Target, the type VI secretion system protein ImpK from Achromobacter (possibly a single domain of it): MTQAVRAGADPDLFLHTPMLDETLLHLAVLDRHARLGPLHAWRARCVALMAEVDGALLARNVTPEQAHRLRLSHALLLDDATLASCPEPMRKEWQDATLCRIELGEPDAADVVLAHLDALARHPDRGGAWLNWYARLFAAGLLRRRPDAIQRCRQVNERLREAWPWACGEEQGSD

Starting binder, a nanobody of 113 residues: QVQLQESGGGLVQAGGSLRLSCAASGNTRSVNSIGWYRQAPGKEREFVAAILRTGITEYADSVKGRFTISRDNAKNTVYLQMNSLKPEDTAVYYCASANKEYWGQGTQVTVSS

Predicted structure:
Amino acid sequence: MTQAVRAGADPDLFLHTPMLDETLLHLAVLDRHARLGPLHAWRARCVALMAEVDGALLARNVTPEQAHRLRLSHALLLDDATLASCPEPMRKEWQDATLCRIELGEPDAADVVLAHLDALARHPDRGGAWLNWYARLFAAGLLRRRPDAIQRCRQVNERLREAWPWACGEEQGSD
Amino acid sequence: QVQLQESGGGLVQAGGSLRLSCAASGNTRSVNSIGWYRQAPGKEREFVAAILRTGITEYADSVKGRFTISRDNAKNTVYLQMNSLKPEDTAVYYCASANKEYWGQGTQVTVSS
């Protein structure tokens, strides 16, 4: 049922790694104050955050497929947050040179991530390692610029939580 | 696409030193963070050291204080300076990108007692 996912993935890679901590902190500050500062300094910050994810990947035993999806979804979150916070003309400038396009060579990152979410929805028993990763990214605003994706993200999260109830137990608070 | 090529391996006496190089070519923007790994016969490949795009370095406990990783961005090359070599450091050494898509072919390091 979920043997391939459990055998091929380390749930602790996605659950307890600090690779997203700095990203979530910076995005929480951005959401509260809606201030990017100079765009070039913000871009350098984003590149440094991507390097922290790289460090976590280098130290762990992940497949190339897992590494690609982690890097892309993380960069997409940063692009979405940036584009949501930028006034014109800064938004156009960033949109012409997103992190996904410039750093990862993927101009269609949102579609690639949505395809992965669709695959997880079809086989939620294979997606347990992704549950907490995507739950964190959704909470931080992943794909917020695609209103058509919001229900899909919610449905994927619900189906993964149904298939992996043990992974969700601690997130529902203390007893 | 990216190619990674290791060099600098060889035979050295215990206590000696070697410097390995990992040269990157092609679209090197996607390989800004690089790790070194090693694999001894019959064992699993293990992490040795990494250097991130930011210049931050990390080391496995078994090599801390003896190995130093560095980068020359102008040459797109990452170096692993290995000092105070021990027979247990004998392995094929590989460099790899953070996305795990690109691996070098490996260079043999043999440390004689």

The site was mostly helical, taking in target residues from Val47 to Arg71, including a short loop at Asn61 to Thr63, along with Glu103. It mixed nonpolar residues such as Ala51, Leu58 and Pro64 with charged ones such as Glu52, Asp54 and Arg71. Numbering is sequential along each chain and follows no antibody scheme. All structures and binding changes here were computed from predicted interfaces, and none was measured.

In the starting nanobody, CDR1 used Arg29 to touch target Ile102 and Ser33 to hydrogen-bond with target Asp54. In CDR2, Ala50, Leu52 and Thr54 lay against target Leu58, Gly55 and Ala48 respectively, while Arg53 met target Val47 and formed a salt bridge with target Glu103. CDR3 residues 98 to 100 covered the target's Asp54 to Arg71 region, and framework Tyr37 and Phe47 met target Leu58 and Ala59. Each variant was made from the best design so far, called the parent, and compared with it. All mutations were in the binder.

The first variant combined N32Y, I56V and K100R, and its predicted binding was weaker. In the parent, binder Asn32 only grazed target Glu103, and binder Ile56 had no steady partner. Binder Lys100 did more, hydrogen-bonding to the backbone of target Leu57 and Arg60 and lying against target Val62 and Pro64. Arginine keeps the charge, but its broad, flat tip may not fit where lysine's small amine did. The variant could not be placed confidently on the target, so this remained an inference.

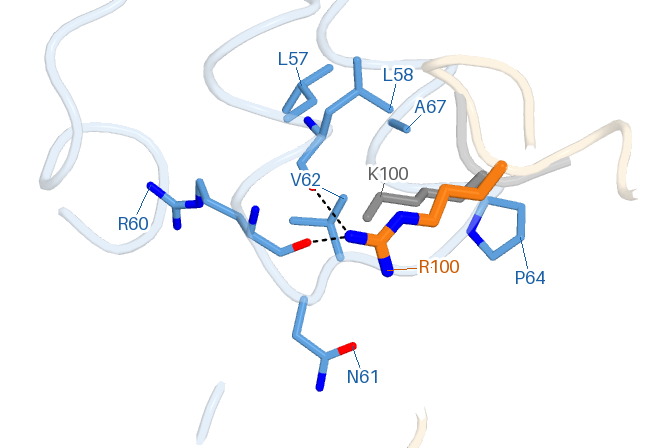
K100R near target Leu57, Arg60, Val62 and Pro64, with the old side chain in gray, the new one in orange and target residues in blue. The close-ups each come from a single predicted structure, whose polar contacts are dashed; some don't hold up in repeat predictions, and the text doesn't count them.

A50F, R53W and A98W together were predicted to weaken binding, and no reliable pose emerged. Binder Ala50 and Ala98 had both touched target Leu58, with Ala98 also meeting target Asp54. Large rings in place of these methyl groups may have crowded the helix, while tryptophan at binder position 53 could not keep the salt bridge to target Glu103.

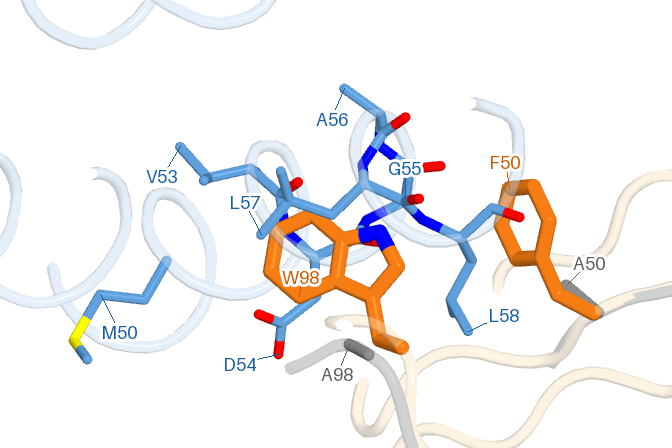
A98W and A50F laid onto the parent's pose, near target Asp54, Gly55 and Leu58.

Predicted binding was weaker with R29F and S97V. Binder Arg29 had rested on target Ile102, and binder Ser97 had just brushed target Leu58. Both replacements were hydrophobic, a seemingly good match for those partners, yet the model found no convincing placement. The contacts did not explain why.

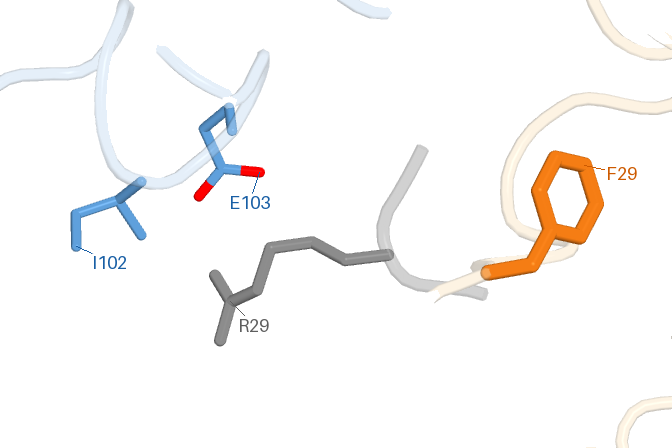
R29F laid onto the parent's pose, beside target Ile102 and Glu103.

With N32L in CDR1 and A50Y in CDR2, predicted binding was stronger. Binder Tyr50 kept the alanine's contact with target Leu58 and extended to target Gly55. Glycine has no side chain, so it leaves a shallow patch on a helix that a flat ring can cover. Binder Leu32 had no steady contact, but binder Leu52 gained contacts with target Ala51 and Asp54. Tyr50 offered the more visible explanation, although the two mutations were not tested separately. This variant became the parent.

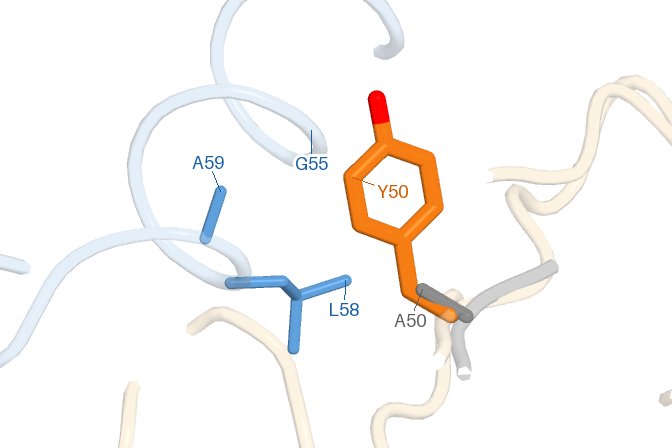
A50Y beside target Gly55, Leu58 and Ala59.

The combination of Y50A, N99G and K100G made predicted binding much weaker and left the pose uncertain. It removed the binder's ring from target Gly55 and Leu58, the side chain of binder Asn99 from target Arg71, and that of binder Lys100 from the target backbone. Adjacent glycines may also have made CDR3 too flexible.

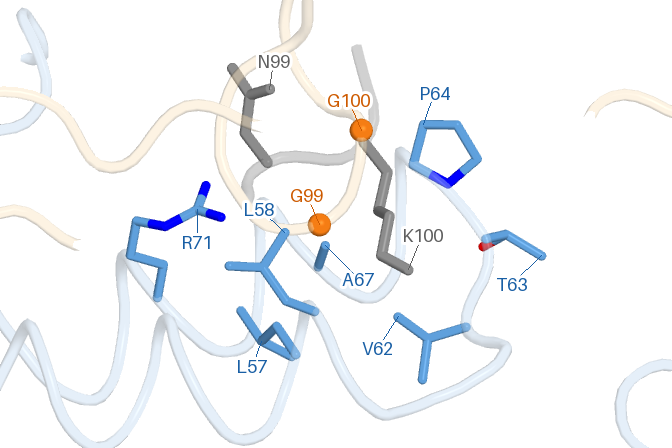
K100G and N99G near target Leu57, Val62, Pro64 and Arg71.

V31I, S33A and I56K were predicted to strengthen binding. Binder Lys56 packed against target Glu52 and formed a salt bridge with it, giving an idle CDR2 position a partner of opposite charge. Binder Ala33 stayed against target Asp54 without the serine's hydrogen bond, so that bond appeared dispensable. Binder Ile31, like the valine before it, made no steady contact. Elsewhere, binder Leu32 settled onto target Met50, Ala51 and Asp54, while binder Leu52 lost target Asp54 and binder Arg53 lost target Val47. The gain could have come from the salt bridge, the repacking or both, and all three mutations were carried forward.

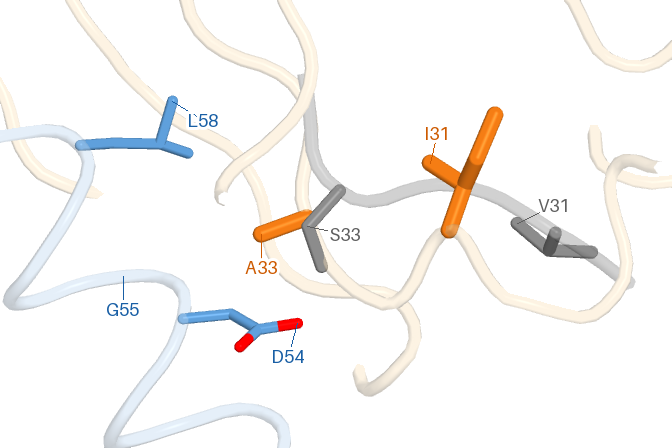
S33A and V31I, shown with target Asp54, Gly55 and Leu58.

Predicted binding fell sharply with L32Y, A33L and L52I, which gave no trustworthy pose. In the parent, these binder positions lay along the helix, with Leu32 on target Met50, Ala51 and Asp54, Ala33 on target Asp54, and Leu52 on target Ala51 and Glu52. Enlarging two neighbors and moving the branch point of the third probably spoiled a close fit.

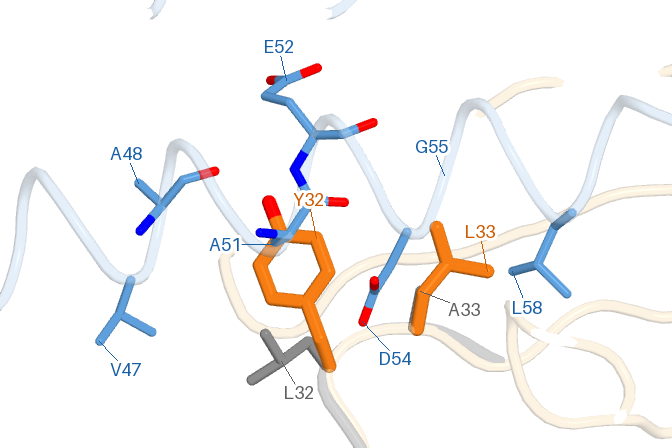
L32Y and A33L laid onto the parent's pose, near target Ala51, Asp54 and Gly55.

A variant carrying Y50L, R53S and N99Y had much weaker predicted binding and could not be positioned reliably. Binder Tyr50 by then spanned target Gly55, Leu58 and Ala59, a surface that leucine would probably cover less well. Serine at binder position 53 gave up the charge pairing with target Glu103, and tyrosine at 99 added bulk where asparagine had met target Arg71.

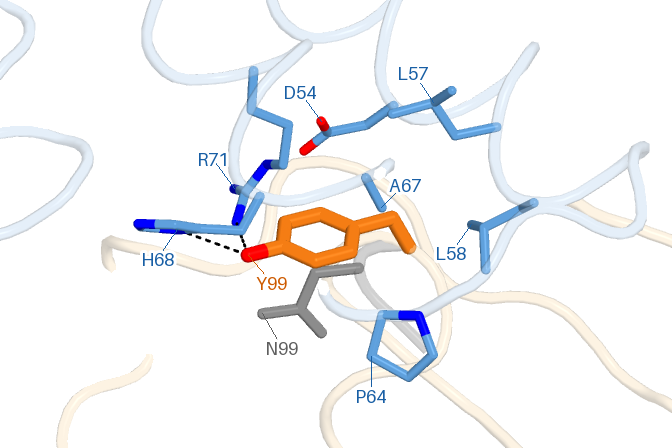
N99Y near target Ala67, His68 and Arg71.

A33G, T54S and A96F were predicted to weaken binding greatly, with the binding geometry left unresolved. The first two each removed a methyl group from a binder residue in contact, Ala33 with target Asp54 and Thr54 with target Ala48. The third put a ring where binder Ala96 had only skimmed target Leu58. Lost packing and crowding were both plausible, since a light contact need not mean there is room to spare.

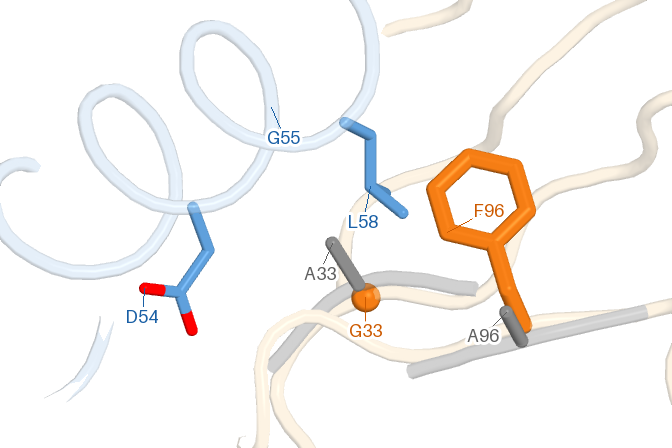
A33G and A96F laid onto the parent's pose, near target Asp54, Gly55 and Leu58.

Pairing R29K with Y50V left predicted binding much weaker and the placement in doubt. Lysine kept the charge of binder Arg29, which had touched target Ile102. Valine was the more drastic change, being short, branched and unlikely to span target Gly55, Leu58 and Ala59 as binder Tyr50 had.

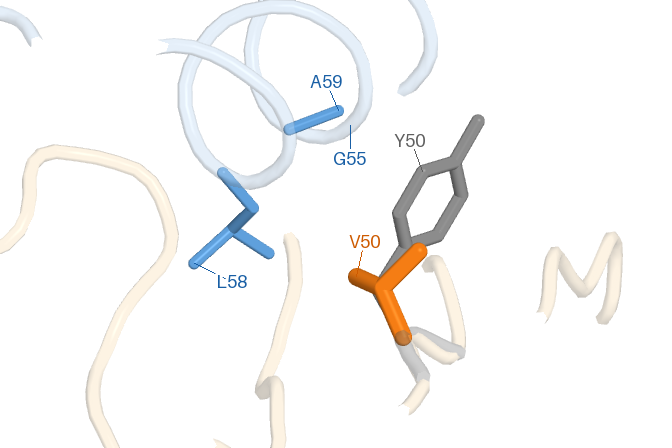
Y50V laid onto the parent's pose, beside target Gly55, Leu58 and Ala59.

With A96E and A98N in CDR3, predicted binding was far weaker. Both binder alanines had faced target Leu58, Ala96 only marginally, and Ala98 had also touched target Asp54. No dependable pose was found, but burying polar groups against leucine is generally costly, and the glutamate may have been repelled by that aspartate.

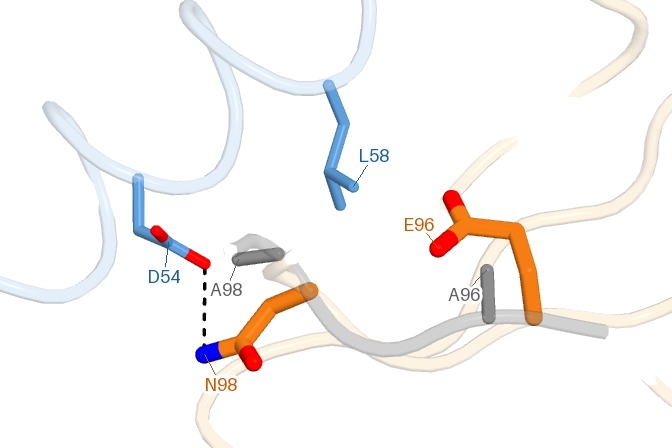
A98N and A96E near target Asp54 and Leu58.

T54Y and A98F were predicted to weaken binding substantially. This variant did yield contacts to inspect. Binder Tyr54 kept target Ala48 and added target Val47, but binder Phe98 met target Arg71 instead of the alanine's partners, Asp54 and Leu58. Binder Glu101 picked up target Pro64, while binder Asn99 lost target Arg71 and binder Arg29 lost target Ile102. The phenylalanine may have been too large for the alanine's place, so that new contacts came at the expense of better ones.

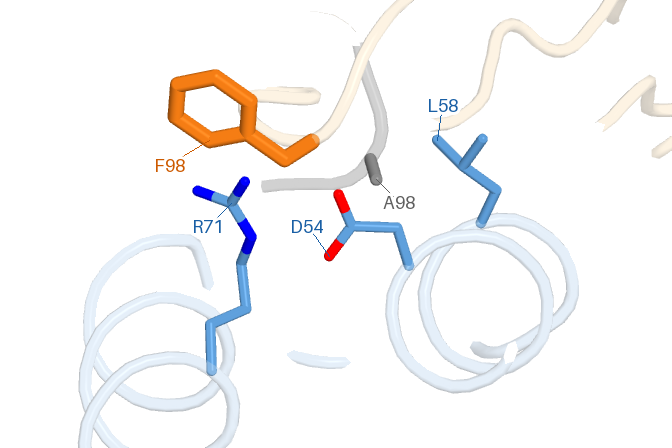
A98F with target Asp54, Leu58 and Arg71.

Predicted binding was much weaker for L32I with K100G, and the model did not settle on a pose. Isoleucine branches closer to the backbone than leucine and may have fitted less well over target Met50, Ala51 and Asp54. Glycine removed binder Lys100's hydrogen bonds to the backbone of target Leu57 and Arg60, along with its packing on target Leu58 and Pro64.

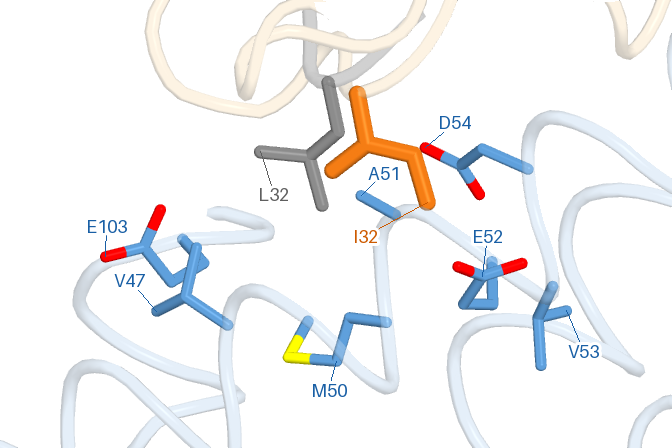
L32I laid onto the parent's pose, near target Met50, Ala51 and Asp54.

S30I, Y50F and S97Y brought a large drop in predicted binding, with no credible placement. Binder Ser30 had hydrogen-bonded to target Arg71 through its backbone, which isoleucine could in principle still do. Phenylalanine kept the ring that had covered target Gly55, Leu58 and Ala59, losing only the hydroxyl. Tyrosine at binder position 97 added considerable bulk near target Leu58, so the result did not establish that the Tyr50 hydroxyl mattered.

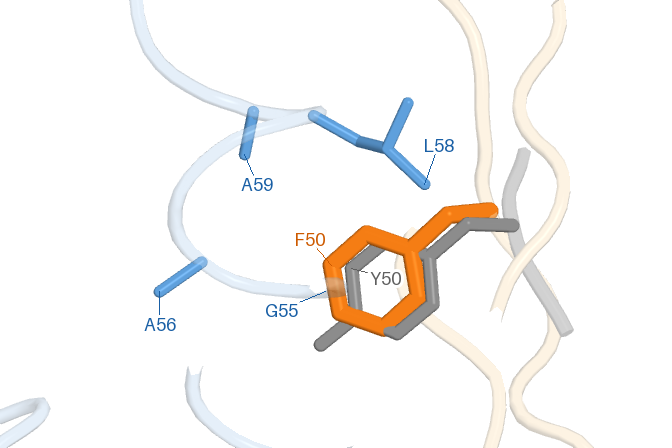
Y50F beside target Gly55, Leu58 and Ala59.

The variant with R29K and E101L had stronger predicted binding. Binder Glu101 had lacked a steady partner, whereas Leu101 packed on target Pro64, whose nonpolar ring suits a hydrocarbon side chain. Binder Lys29 lost the arginine's contact with target Ile102, and binder Lys100 lost its hydrogen bond to the backbone of target Arg60. Leu101 was therefore the likelier source of the gain, though it was not tested alone. Both mutations passed into the new parent.

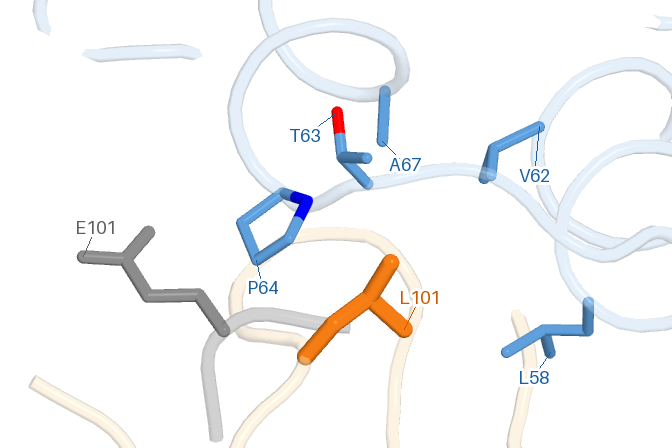
E101L near target Val62, Thr63, Pro64 and Ala67.

G35T, L52D and L101I were predicted to make binding far weaker, and the pose became unreliable. Threonine added a side chain where binder Gly35 sat at the edge of contact with target Leu58. Aspartate replaced binder Leu52's packing on target Ala51 and Glu52 with a negative charge that the glutamate would be expected to repel. Isoleucine reshaped the side chain that had met target Pro64.

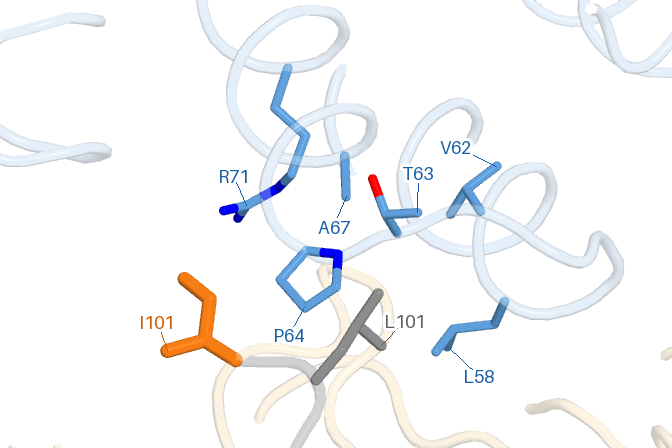
L101I laid onto the parent's pose, near target Val62, Pro64 and Ala67.

Predicted binding weakened greatly with Y50E, L52P and N99R, for which no confident arrangement was found. Glutamate put a charge against the nonpolar patch of target Gly55, Leu58 and Ala59. Proline may have distorted CDR2 where binder Leu52 had met target Ala51 and Glu52, and arginine at binder position 99 brought a like charge toward target Arg71.

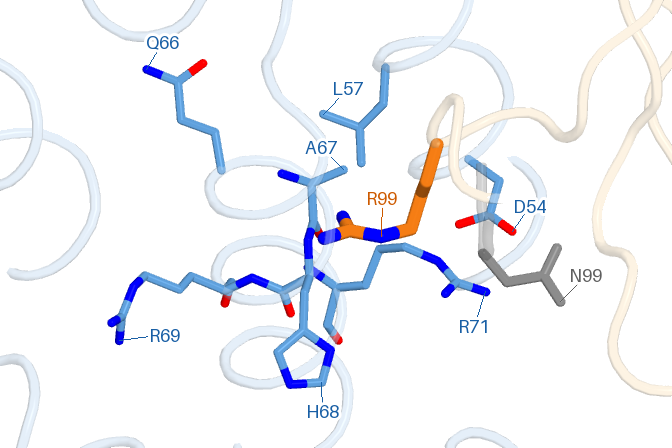
N99R laid onto the parent's pose, near target Ala67, His68 and Arg71.

G35V with L52R gave much weaker predicted binding and an uncertain pose. Arginine might have paired with target Glu52, but binder Lys56 already did so, and the leucine's fit against target Ala51 was probably lost. Valine at binder position 35, like threonine earlier, may have had too little room near target Leu58.

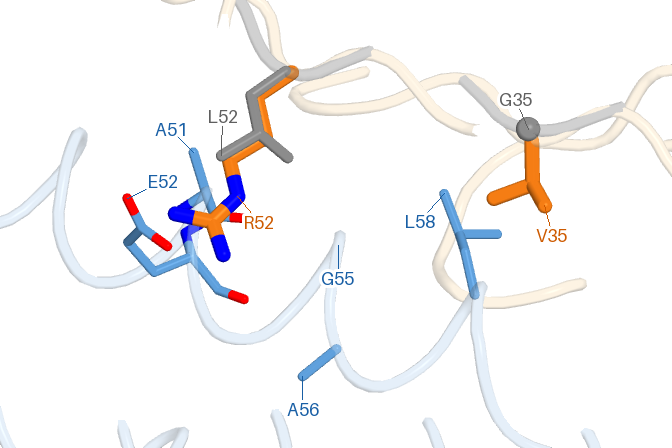
L52R and G35V laid onto the parent's pose, near target Ala51, Glu52 and Leu58.

The best design carried R29K, V31I, N32L, S33A, A50Y, I56K and E101L. Its modelled interface was confident, and its predicted binding was far stronger than that of the start.

Final sequence: QVQLQESGGGLVQAGGSLRLSCAASGNTKSILAIGWYRQAPGKEREFVAYILRTGKTEYADSVKGRFTISRDNAKNTVYLQMNSLKPEDTAVYYCASANKLYWGQGTQVTVSS

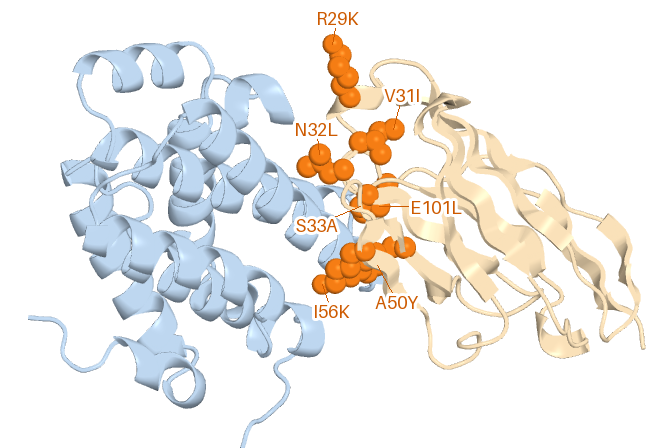
The whole final complex, with the target in pale blue, the binder in pale orange and the side chains that differ from the start as orange spheres.

The predictions favored a binder that closely covered the target helix from Ala48 to Ala59. Leucines at binder positions 32 and 52 lay around target Ala51, and Thr54 met target Ala48. Binder Tyr50 covered target Gly55, Leu58 and Ala59, supported by framework Phe47 and by Tyr37, which hydrogen-bonded to the Leu58 backbone. Small alanines suited binder positions 33 and 98 against target Asp54. Around this core, the favored residues were a positive Lys56 for target Glu52, a neutral Asn99 beside target Arg71 and a hydrophobic Leu101 on target Pro64. Binder Arg53 and Lys100 were not among the final contacts, although every variant replacing either had weaker predicted binding.

The predictions disfavored added bulk at binder positions 33, 35 and 96 to 99, charges at 50 and 52, glycines in CDR3, and giving up Tyr50 or exchanging the interface leucines for isoleucine. Because every variant held several mutations, these preferences were best supported for the combinations tried and remained tentative for any single residue.